# Substitutions in a nanobody designed against PTS sugar transporter subunit IIB

The target is PTS sugar transporter subunit IIB from Lactobacillales.

Target sequence: MIKIRLICAMGMSTSMVVQKMREAADQLGLKADIAAQSETAFEEQGETVDLLLLGPQIGHLLAPLQERYRDAGFPIAVIDLMDYGMLNGEKILKDGLALIEEAK

Starting nanobody, numbered sequentially along the chain: QVQLVESGGGLVQAGGSLRLSCGASGTISRIILMGWYRQASGKQRELVASIFLDDSAIYADSVKGRFTISRDNAKNTVYLQMNSLKPEDTAVYYCKALRYRRKDVNDYWGQGTQVTVSS

Folding the sequences together gives this model.
């Protein structure tokens, strides 16, 4: 089970991106737990994940989060603005899988 | 890069069994999973089953309890044991590998093998 969390500015776009990523995972035959959370909820859960993705609107959080979680062993990345806007869940997911593999 | 070769398809009576094989060759490092898809005439290709390196597997609801995916650790081969076959299982069955290379993840497909289940 691959666990991916998204921290995004709220709204319908976030829910639609998660839905498209879940649909892509199903079509790829990939067992994945994909969900969006607020930054605060992510920190409070203390949850280990395989990948943390940031919405393009909060890309300024990348460096602080990379520093905060530098010893946690999972990659953190900002979702490409075009992919996010186009709801390209498959590309977002495949790019995420590549980051997970690269971190190994 | 990755070459996938399916075998084992054919014609079988309803209630019968077939075993499909898919051998992977070429550059096979960093395969994330392998799986079987099928496409019936006039329909979209659908996932049948997938298997990860740790042998965990996922099945479509329509084949649970009837089909079993497995792999041979020593060979880069996956199998699909298809039991209690129904006419609805008639389709071209494709093997797929999902592989990481150079910051990308790509699909690789076999040529397909026909499975026909007669009443």
């Amino acid at each position: 089970m691959i666990k991916i969390r998204l921290i995004c500015a709220m709204g319908m776009s976030t829910s639609m991106v998660v839905q498209k990523m879940r649909e892509a995972a199903d079509q790829l035959g990939l067992k994945a737990d994909i969900a969006a959370q607020s930054e605060t909820a992510f920190e409070e859960q203390g949850e280990t994940v395989d990948l943390l993705l940031l919405g393009p609107q909060i890309g300024h959080l990348l460096a602080p989060l990379q520093e905060r979680y530098r010893d946690a062993g999972f990659p953190i990345a900002v979702i490409d603005l075009m992919d996010y806007g186009m709801l390209n869940g498959e590309k977002i997911l495949k790019d995420g899988l590549a980051l997970i593999e690269e971190a190994k | 890069q990755v070459q996938l070769v399916e075998s084992g398809g054919g014609l079988v009576q309803a209630g019968g069994s077939l075993r499909l094989s898919c051998g992977a060759s070429g550059t096979i490092s960093r395969i994330i999973l392998m799986g079987w898809y099928r496409q019936a005439s006039g329909k979209q290709r659908e996932l049948v089953a997938s298997i990860f390196l740790d042998d965990s597997a996922i099945y479509a609801d329509s084949v649970k309890g009837r089909f079993t995916i497995s792999r041979d650790n020593a060979k880069n081969t996956v199998y699909l044991q298809m039991n209690s076959l129904k006419p609805e299982d008639t389709a071209v069955y494709y093997c797929k590998a999902l592989r990481y290379r150079r910051k990308d993840v790509n699909d690789y497909w076999g040529q397909g093998t026909q499975v026909t289940v007669s009443s």

All structures and effects described here come from computation, and none has been measured by experiment.

## Around CDR1 and CDR2

The first trial is R30K, in CDR1, and the variant, modelled with the target, is seemingly a much weaker binder than the starting design. The arginine only grazes the target's E101, yet with lysine the model cannot place the nanobody reliably. Both residues are positive, so arginine's longer reach and broader hydrogen-bonding group may matter, though so faint a contact hardly explains the loss. The starting design remains the baseline.

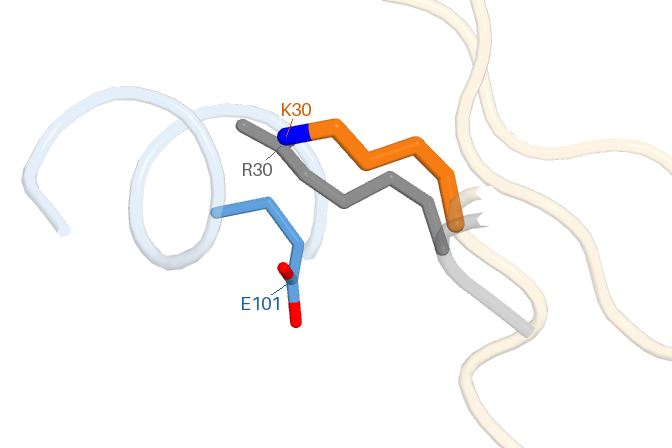
R30K beside the target's E101, with the old side chain in gray, the new one in orange and target residues in blue. Only one of the repeated predictions is pictured each time, with dashes for its possible hydrogen bonds; the description keeps to bonds found in a majority of the models.

Trial 2 makes F52I in CDR2, and this variant is predicted to bind more strongly. The phenylalanine lies against L30 and K31 in a target loop, whereas the smaller isoleucine makes no consistent contact. Losing contacts does not explain a gain, but perhaps removing the ring lets the rest of CDR2 settle more comfortably. F52I enters the baseline.

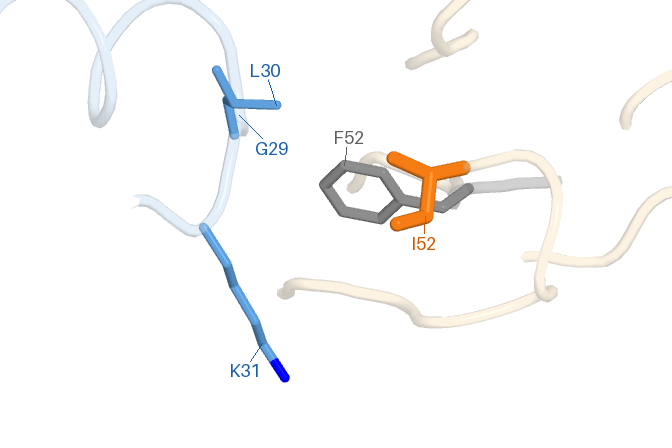
F52I with the target's G29, L30 and K31.

In trial 3, the CDR3 pair Y100F/K103R is computed to reduce affinity sharply. In the baseline, Y100 rests on A98, E101 and E102 of the target's C-terminal helix, and K103 also leans on E102. Phenylalanine keeps the ring and arginine keeps the charge, yet the variant has no dependable binding position. The contacts cannot say why, or which substitution is responsible, and the pair is dropped.

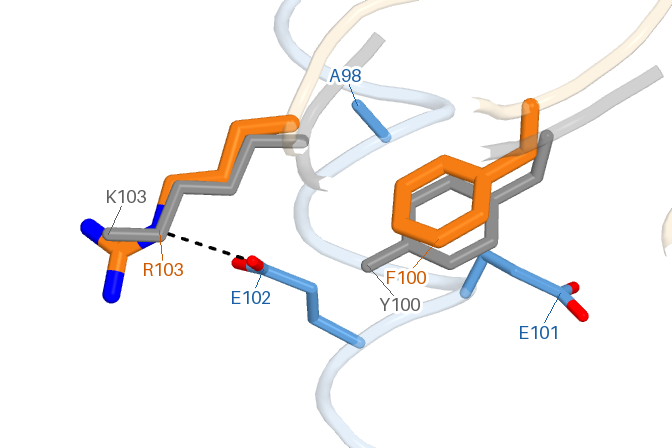
Y100F/K103R with the target's A98, E101 and E102.

Trial 4 introduces S50L in CDR2, and the modelled variant looks a far weaker binder. The serine sits against the target's G29 and hydrogen-bonds to its backbone. Leucine cannot make that bond and needs more room where the nanobody approaches the target's main chain, which plausibly explains why no convincing complex emerges. The serine stays.

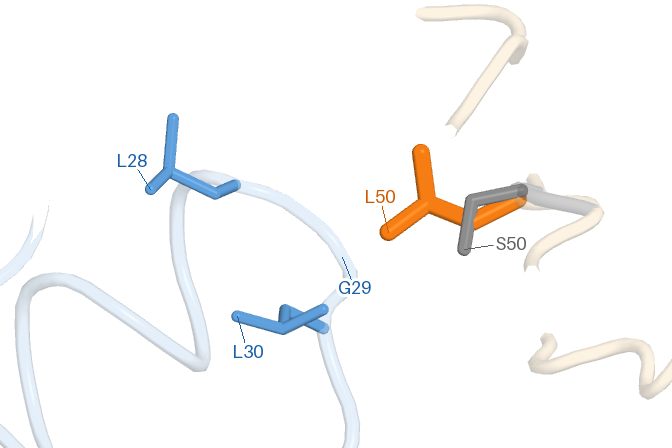
S50L, laid onto the earlier design's pose, with the target's L28, G29 and L30.

Trial 5 combines S50A/I58R/D107K, and the variant is expected to bind much less strongly, with no settled placement. Alanine removes the hydroxyl that bonds to the target's G29. CDR2's I58, which lies on the target's L30 and K31, becomes a positive residue next to that lysine. In CDR3, D107K turns a salt-bridge partner of the target's K94 into a like charge. Any of these could hurt, and none is kept.

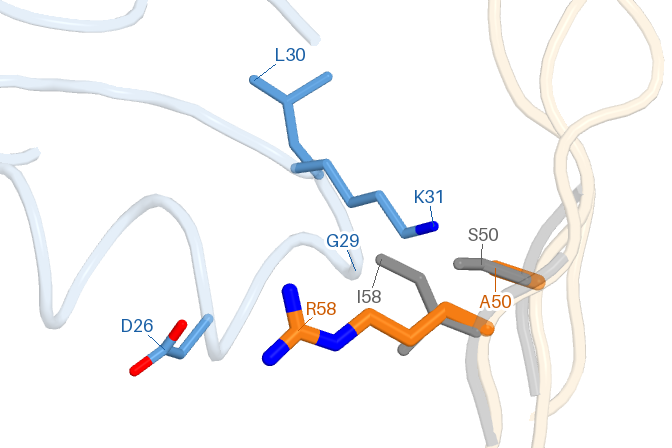
I58R and S50A, laid onto the earlier design's pose, with the target's D26, G29, L30 and K31.

## CDR3 and the target's C-terminal helix

D107M, tested alone in trial 6, is predicted to be a strongly affinity-reducing change. The aspartate has mixed surroundings, forming a salt bridge with the target's K94 while sitting close to the negative E90. Methionine would remove both the attraction and the repulsion, and the model no longer finds a secure fit. I infer that the bridge is worth more than the repulsion costs, and D107 stays.

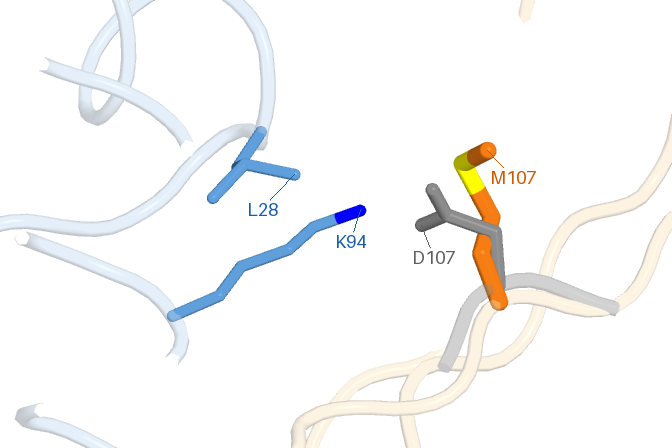
D107M, laid onto the earlier design's pose, with the target's L28 and K94.

Trial 7 makes L98F/D104Y in CDR3, giving what the modelling suggests is a much weaker binder. The nanobody's L98 lightly brushes the target's L28, K94 and L97, and D104 just reaches the target's A98. Light contact need not mean spare room, and an aromatic ring at either site might crowd the helix. The variant's placement is too uncertain to check this, and the baseline is unchanged.

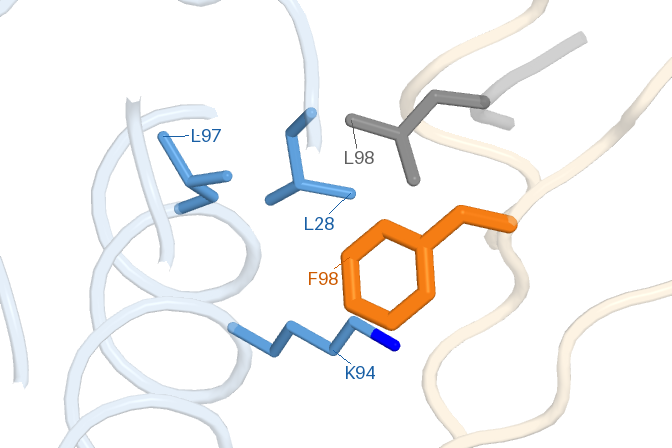
L98F with the target's L28, K94 and L97.

In trial 8, the S56D/Y100F/D104R variant is predicted to bind more strongly. In CDR2, S56 has no steady partner, but the aspartate lies against the target's K31 and forms a salt bridge with it. F100 covers the target's A98, E101 and E102 as tyrosine did, so the hydroxyl seems dispensable here. R104, like the aspartate before it, only skims the target's A98.

Elsewhere, the nanobody's I58 picks up the target's G29, I32 leaves the target's E101, and Y37 and K96 lose their hydrogen bonds to the backbone of the target's L28. The new salt bridge is an appealing explanation, but this trial does not isolate it. All three substitutions join the baseline.

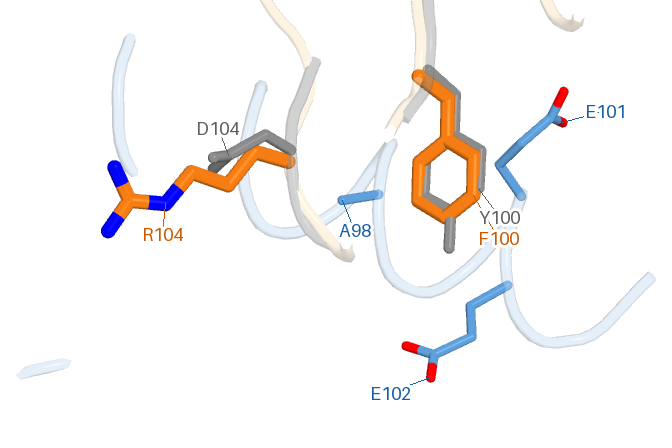
Y100F and D104R with the target's A98, E101 and E102.

Trial 9, S29G/I58V/K103R, is computed to enhance affinity. Nanobody position 29, in CDR1, has no steady contact as either serine or glycine. The shorter V58 keeps the target's G29 and K31 but lets go of L30. R103 still leans on the target's E102 and now adds a salt bridge, which suits arginine's long reach, while the nanobody's I32 returns to E101. The credit cannot be divided, and the three are carried forward together. The baseline now holds both Y100F and K103R, the pair that fared poorly in trial 3, so their effect appears to depend on the surrounding sequence.

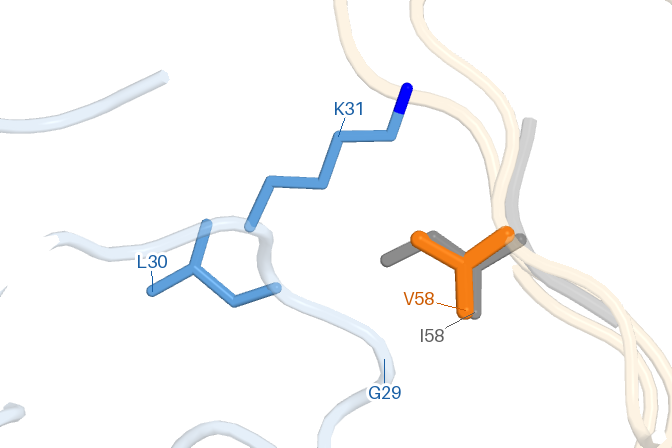
I58V with the target's G29, L30 and K31.

Trial 10 makes R30N/K96N/V105T, and in the model this is seemingly a far weaker binder, with no reliable pose. By now the nanobody's R30 forms a salt bridge with the target's E101 and hydrogen-bonds to its backbone, a role the short, neutral asparagine is unlikely to fill. In CDR3, K96 hardly reaches the target's L28, while V105 nestles against the target's K94, L97 and A98. Threonine has valine's shape but brings a hydroxyl to that largely nonpolar patch. The substitutions at 30 and 105 are the likelier causes, and all three are discarded.

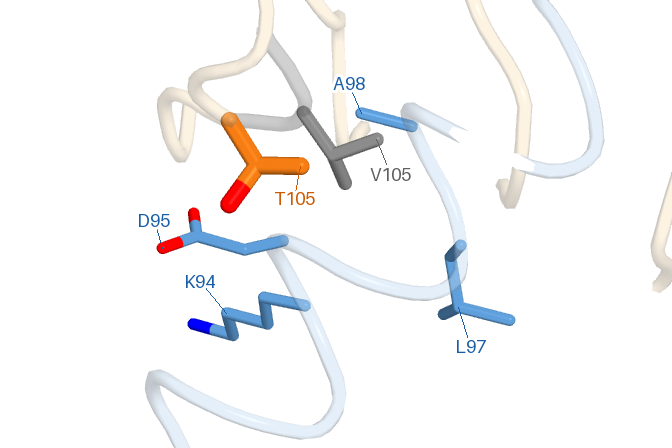
V105T with the target's K94, D95, L97 and A98.

In trial 11, the D56G/F100M/R104W variant is expected to bind much less strongly, and its position is again unresolved. Glycine removes the side chain resting on the target's K31. Methionine replaces the flat ring over the target's A98, E101 and E102 with a flexible chain, and tryptophan adds bulk where R104 merely grazes A98. Losing the ring may matter, but the effects cannot be separated. The baseline stands.

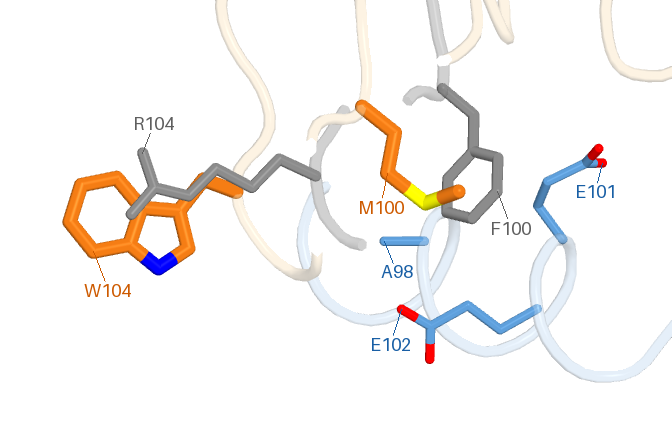
F100M and R104W with the target's A98, E101 and E102.

The L33F/L98S pair of trial 12 is predicted to lower affinity greatly. Both positions make leucine-to-leucine contacts in the baseline, CDR1's L33 with the target's L30 and CDR3's L98 with the target's L28. One substitution enlarges its side chain and the other makes it small and polar, so crowding or lost hydrophobic contact could explain the absence of a credible complex. Both leucines stay.

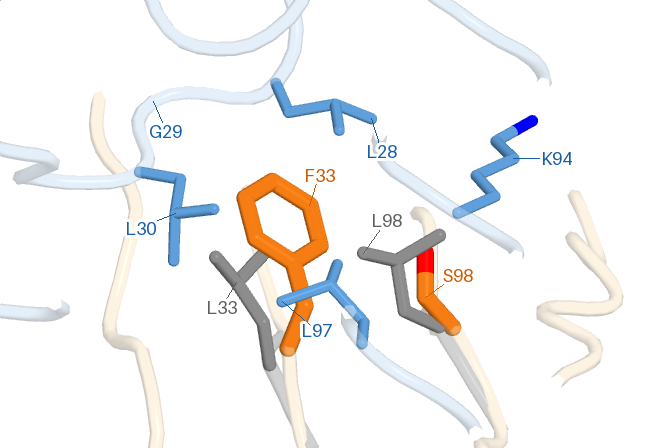
L33F/L98S, laid onto the earlier design's pose, with the target's L28, G29, L30, K94 and L97.

Trial 13 tests L98E/F100I, and the modelled variant appears a much weaker binder that cannot be placed with confidence. Glutamate would put a charge where leucine meets the target's L28, and isoleucine offers a narrower surface than the ring lying on the target's A98, E101 and E102. Neither is kept. Aromatic, polar and acidic replacements for the nanobody's L98 have now all appeared in poorer variants, though always alongside another substitution.

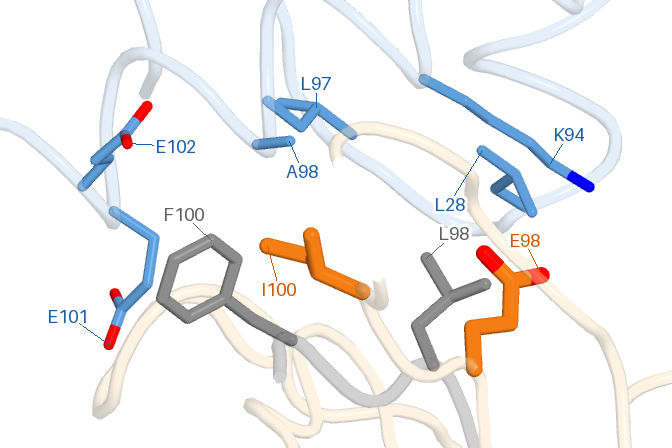
L98E/F100I with the target's L28, K94, L97, A98, E101 and E102.

## The CDR2 face and the margins of the site

In trial 14, the D54S/R99I variant is predicted to bind more strongly. Neither position 54 in CDR2 nor position 99 in CDR3 contacts the target consistently, before or after. The contacts therefore leave the gain unexplained, although removing two charges could alter how the loops sit. Both substitutions enter the baseline.

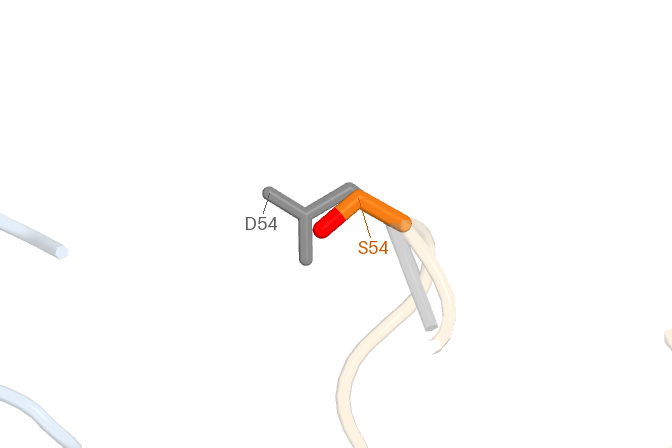
D54S, with no target residue near enough to be drawn.

Trial 15, I52P/V58Y/F100R, is computed to reduce affinity considerably. Here the model does yield contacts to compare. P52 rests on the target's L30, which isoleucine only brushes, and Y58 lies on the target's G29 where valine lay on K31. R100 keeps the target's A98 but gives up E101 and E102, despite having the opposite charge to them.

The nanobody's S50 gains a hydrogen bond to the backbone of the target's L28 but no longer sits against G29. Its R30 loses the backbone bond to E101, and R103 loses its close packing with E102. This looks like a loosened hold on the helix, possibly from loss of the ring, though proline and tyrosine may also shift CDR2. None is carried forward.

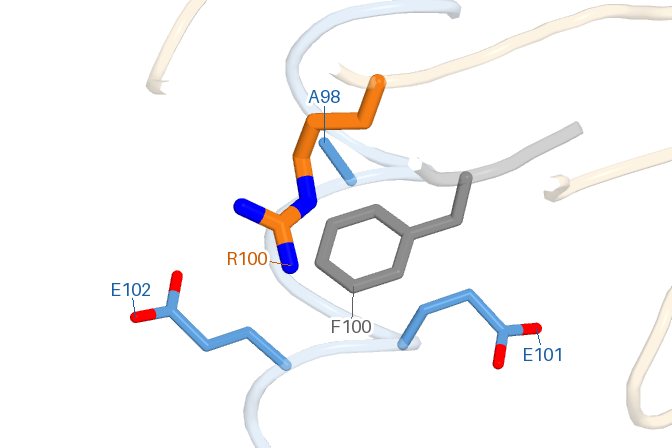
F100R with the target's A98, E101 and E102.

Trial 16 makes S50T/D56N/D107A, and the variant, modelled in the complex, is seemingly a much weaker binder. T50 preserves both the contact with the target's G29 and the backbone hydrogen bond. D56 has only a faint contact with the target's K31 by this stage, and asparagine has no steady one. A107 scarcely reaches the target's K94, having lost the salt bridge along with the repulsion from E90. That lost bridge is the likeliest cause, given D107M, although threonine's extra methyl could contribute. The baseline is retained.

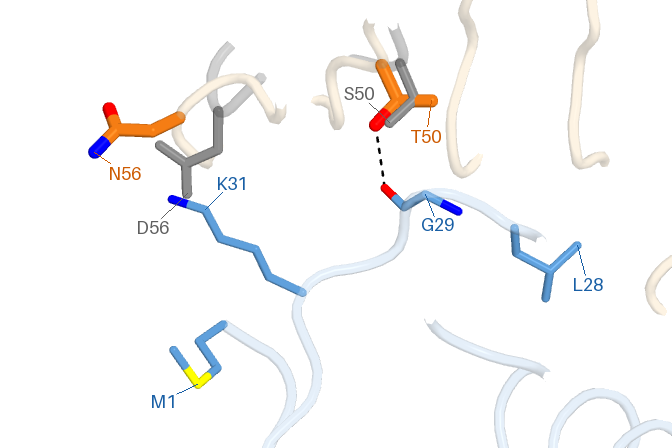
S50T and D56N with the target's M1, L28, G29 and K31.

In trial 17, the CDR1 variant I32L is expected to bind about as strongly as the baseline. Both side chains lie against the target's E101, presumably along the nonpolar stretch of the glutamate, and the position of the branch seems to matter little. With nothing gained, I32 stays.

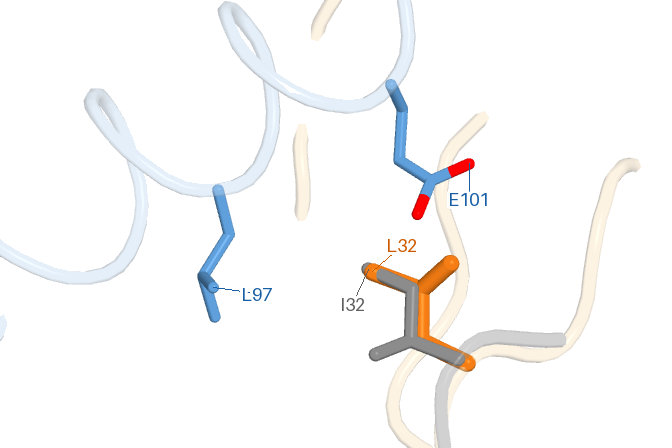
I32L with the target's L97 and E101.

Trial 18, I52W/R103F/V105E, is predicted to cut affinity severely, leaving no trustworthy pose. Tryptophan restores bulk where I52 just touches the target's L30, and where the earlier move away from a ring was favorable. F103 cannot form arginine's salt bridge with the target's E102. E105 would press a charge against the target's L97 and A98, which the nearby K94 may not offset. Each is a plausible liability, and all are dropped.

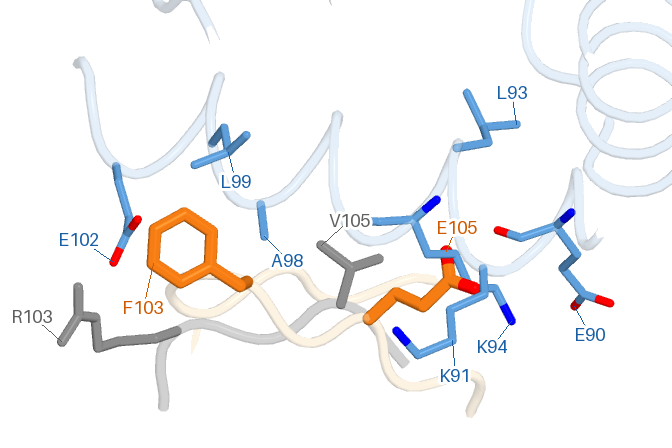
R103F and V105E, laid onto the earlier design's pose, with target residues including K94, A98 and E102.

Trial 19 makes L53S in CDR2, and the modelled variant is seemingly no different as a binder. Neither leucine nor serine contacts the target steadily, which fits a position outside the interface. The baseline keeps L53.

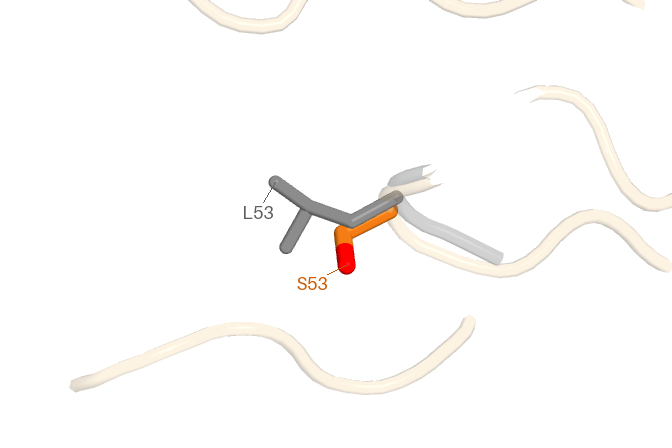
L53S, with no target residue close enough to be shown.

## The interface as a whole

The best design is the baseline set in trial 14, carrying S29G/F52I/D54S/S56D/I58V/R99I/Y100F/K103R/D104R. It is predicted to bind far better than the starting nanobody, and its modelled interface is a confident one.

Final sequence: QVQLVESGGGLVQAGGSLRLSCGASGTIGRIILMGWYRQASGKQRELVASIILSDDAVYADSVKGRFTISRDNAKNTVYLQMNSLKPEDTAVYYCKALIFRRRRVNDYWGQGTQVTVSS

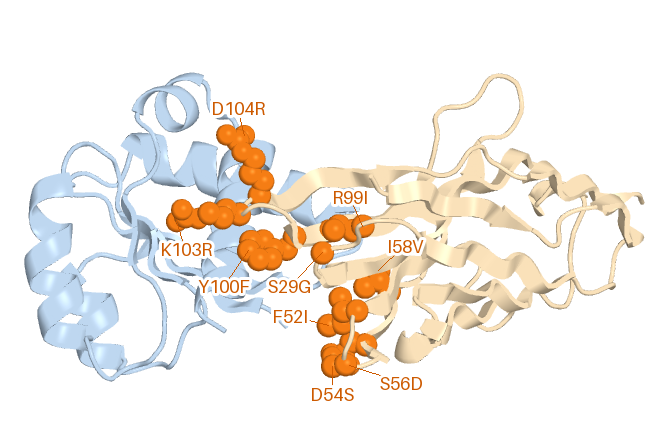
The whole final complex, with the target in pale blue, the nanobody in pale orange and side chains that differ from the start as orange spheres.

On the target's C-terminal helix, the predictions favor nonpolar packing flanked by complementary charges. The nanobody's V105 sits on K94, L97 and A98, an aromatic ring at position 100 covers A98, E101 and E102, and an aliphatic residue at 32, either isoleucine or leucine, lies on E101. Arginines at nanobody positions 30 and 103 pair with the target's E101 and E102, and D107 pairs with the target's K94 despite the neighboring E90.

Along the target's Q27 to K31 stretch, the predictions favor backbone hydrogen bonds and side chains of modest size. The nanobody's framework Y37 bonds to the backbone of Q27, and S50 to that of G29. Its L98, L33 and V58 rest on the target's L28, L30 and K31, respectively, and isoleucine is preferred to phenylalanine at 52. D56 is retained, but its salt bridge to the target's K31 does not persist.

The clearest substitutions to avoid, each predicted to be very costly on its own, are R30K, S50L and D107M. With less certainty, since they were tested only in combination, the predictions also argue against removing the ring at 100, putting polar or charged residues at 98 or 105, and adding aromatic bulk at 33 or 98.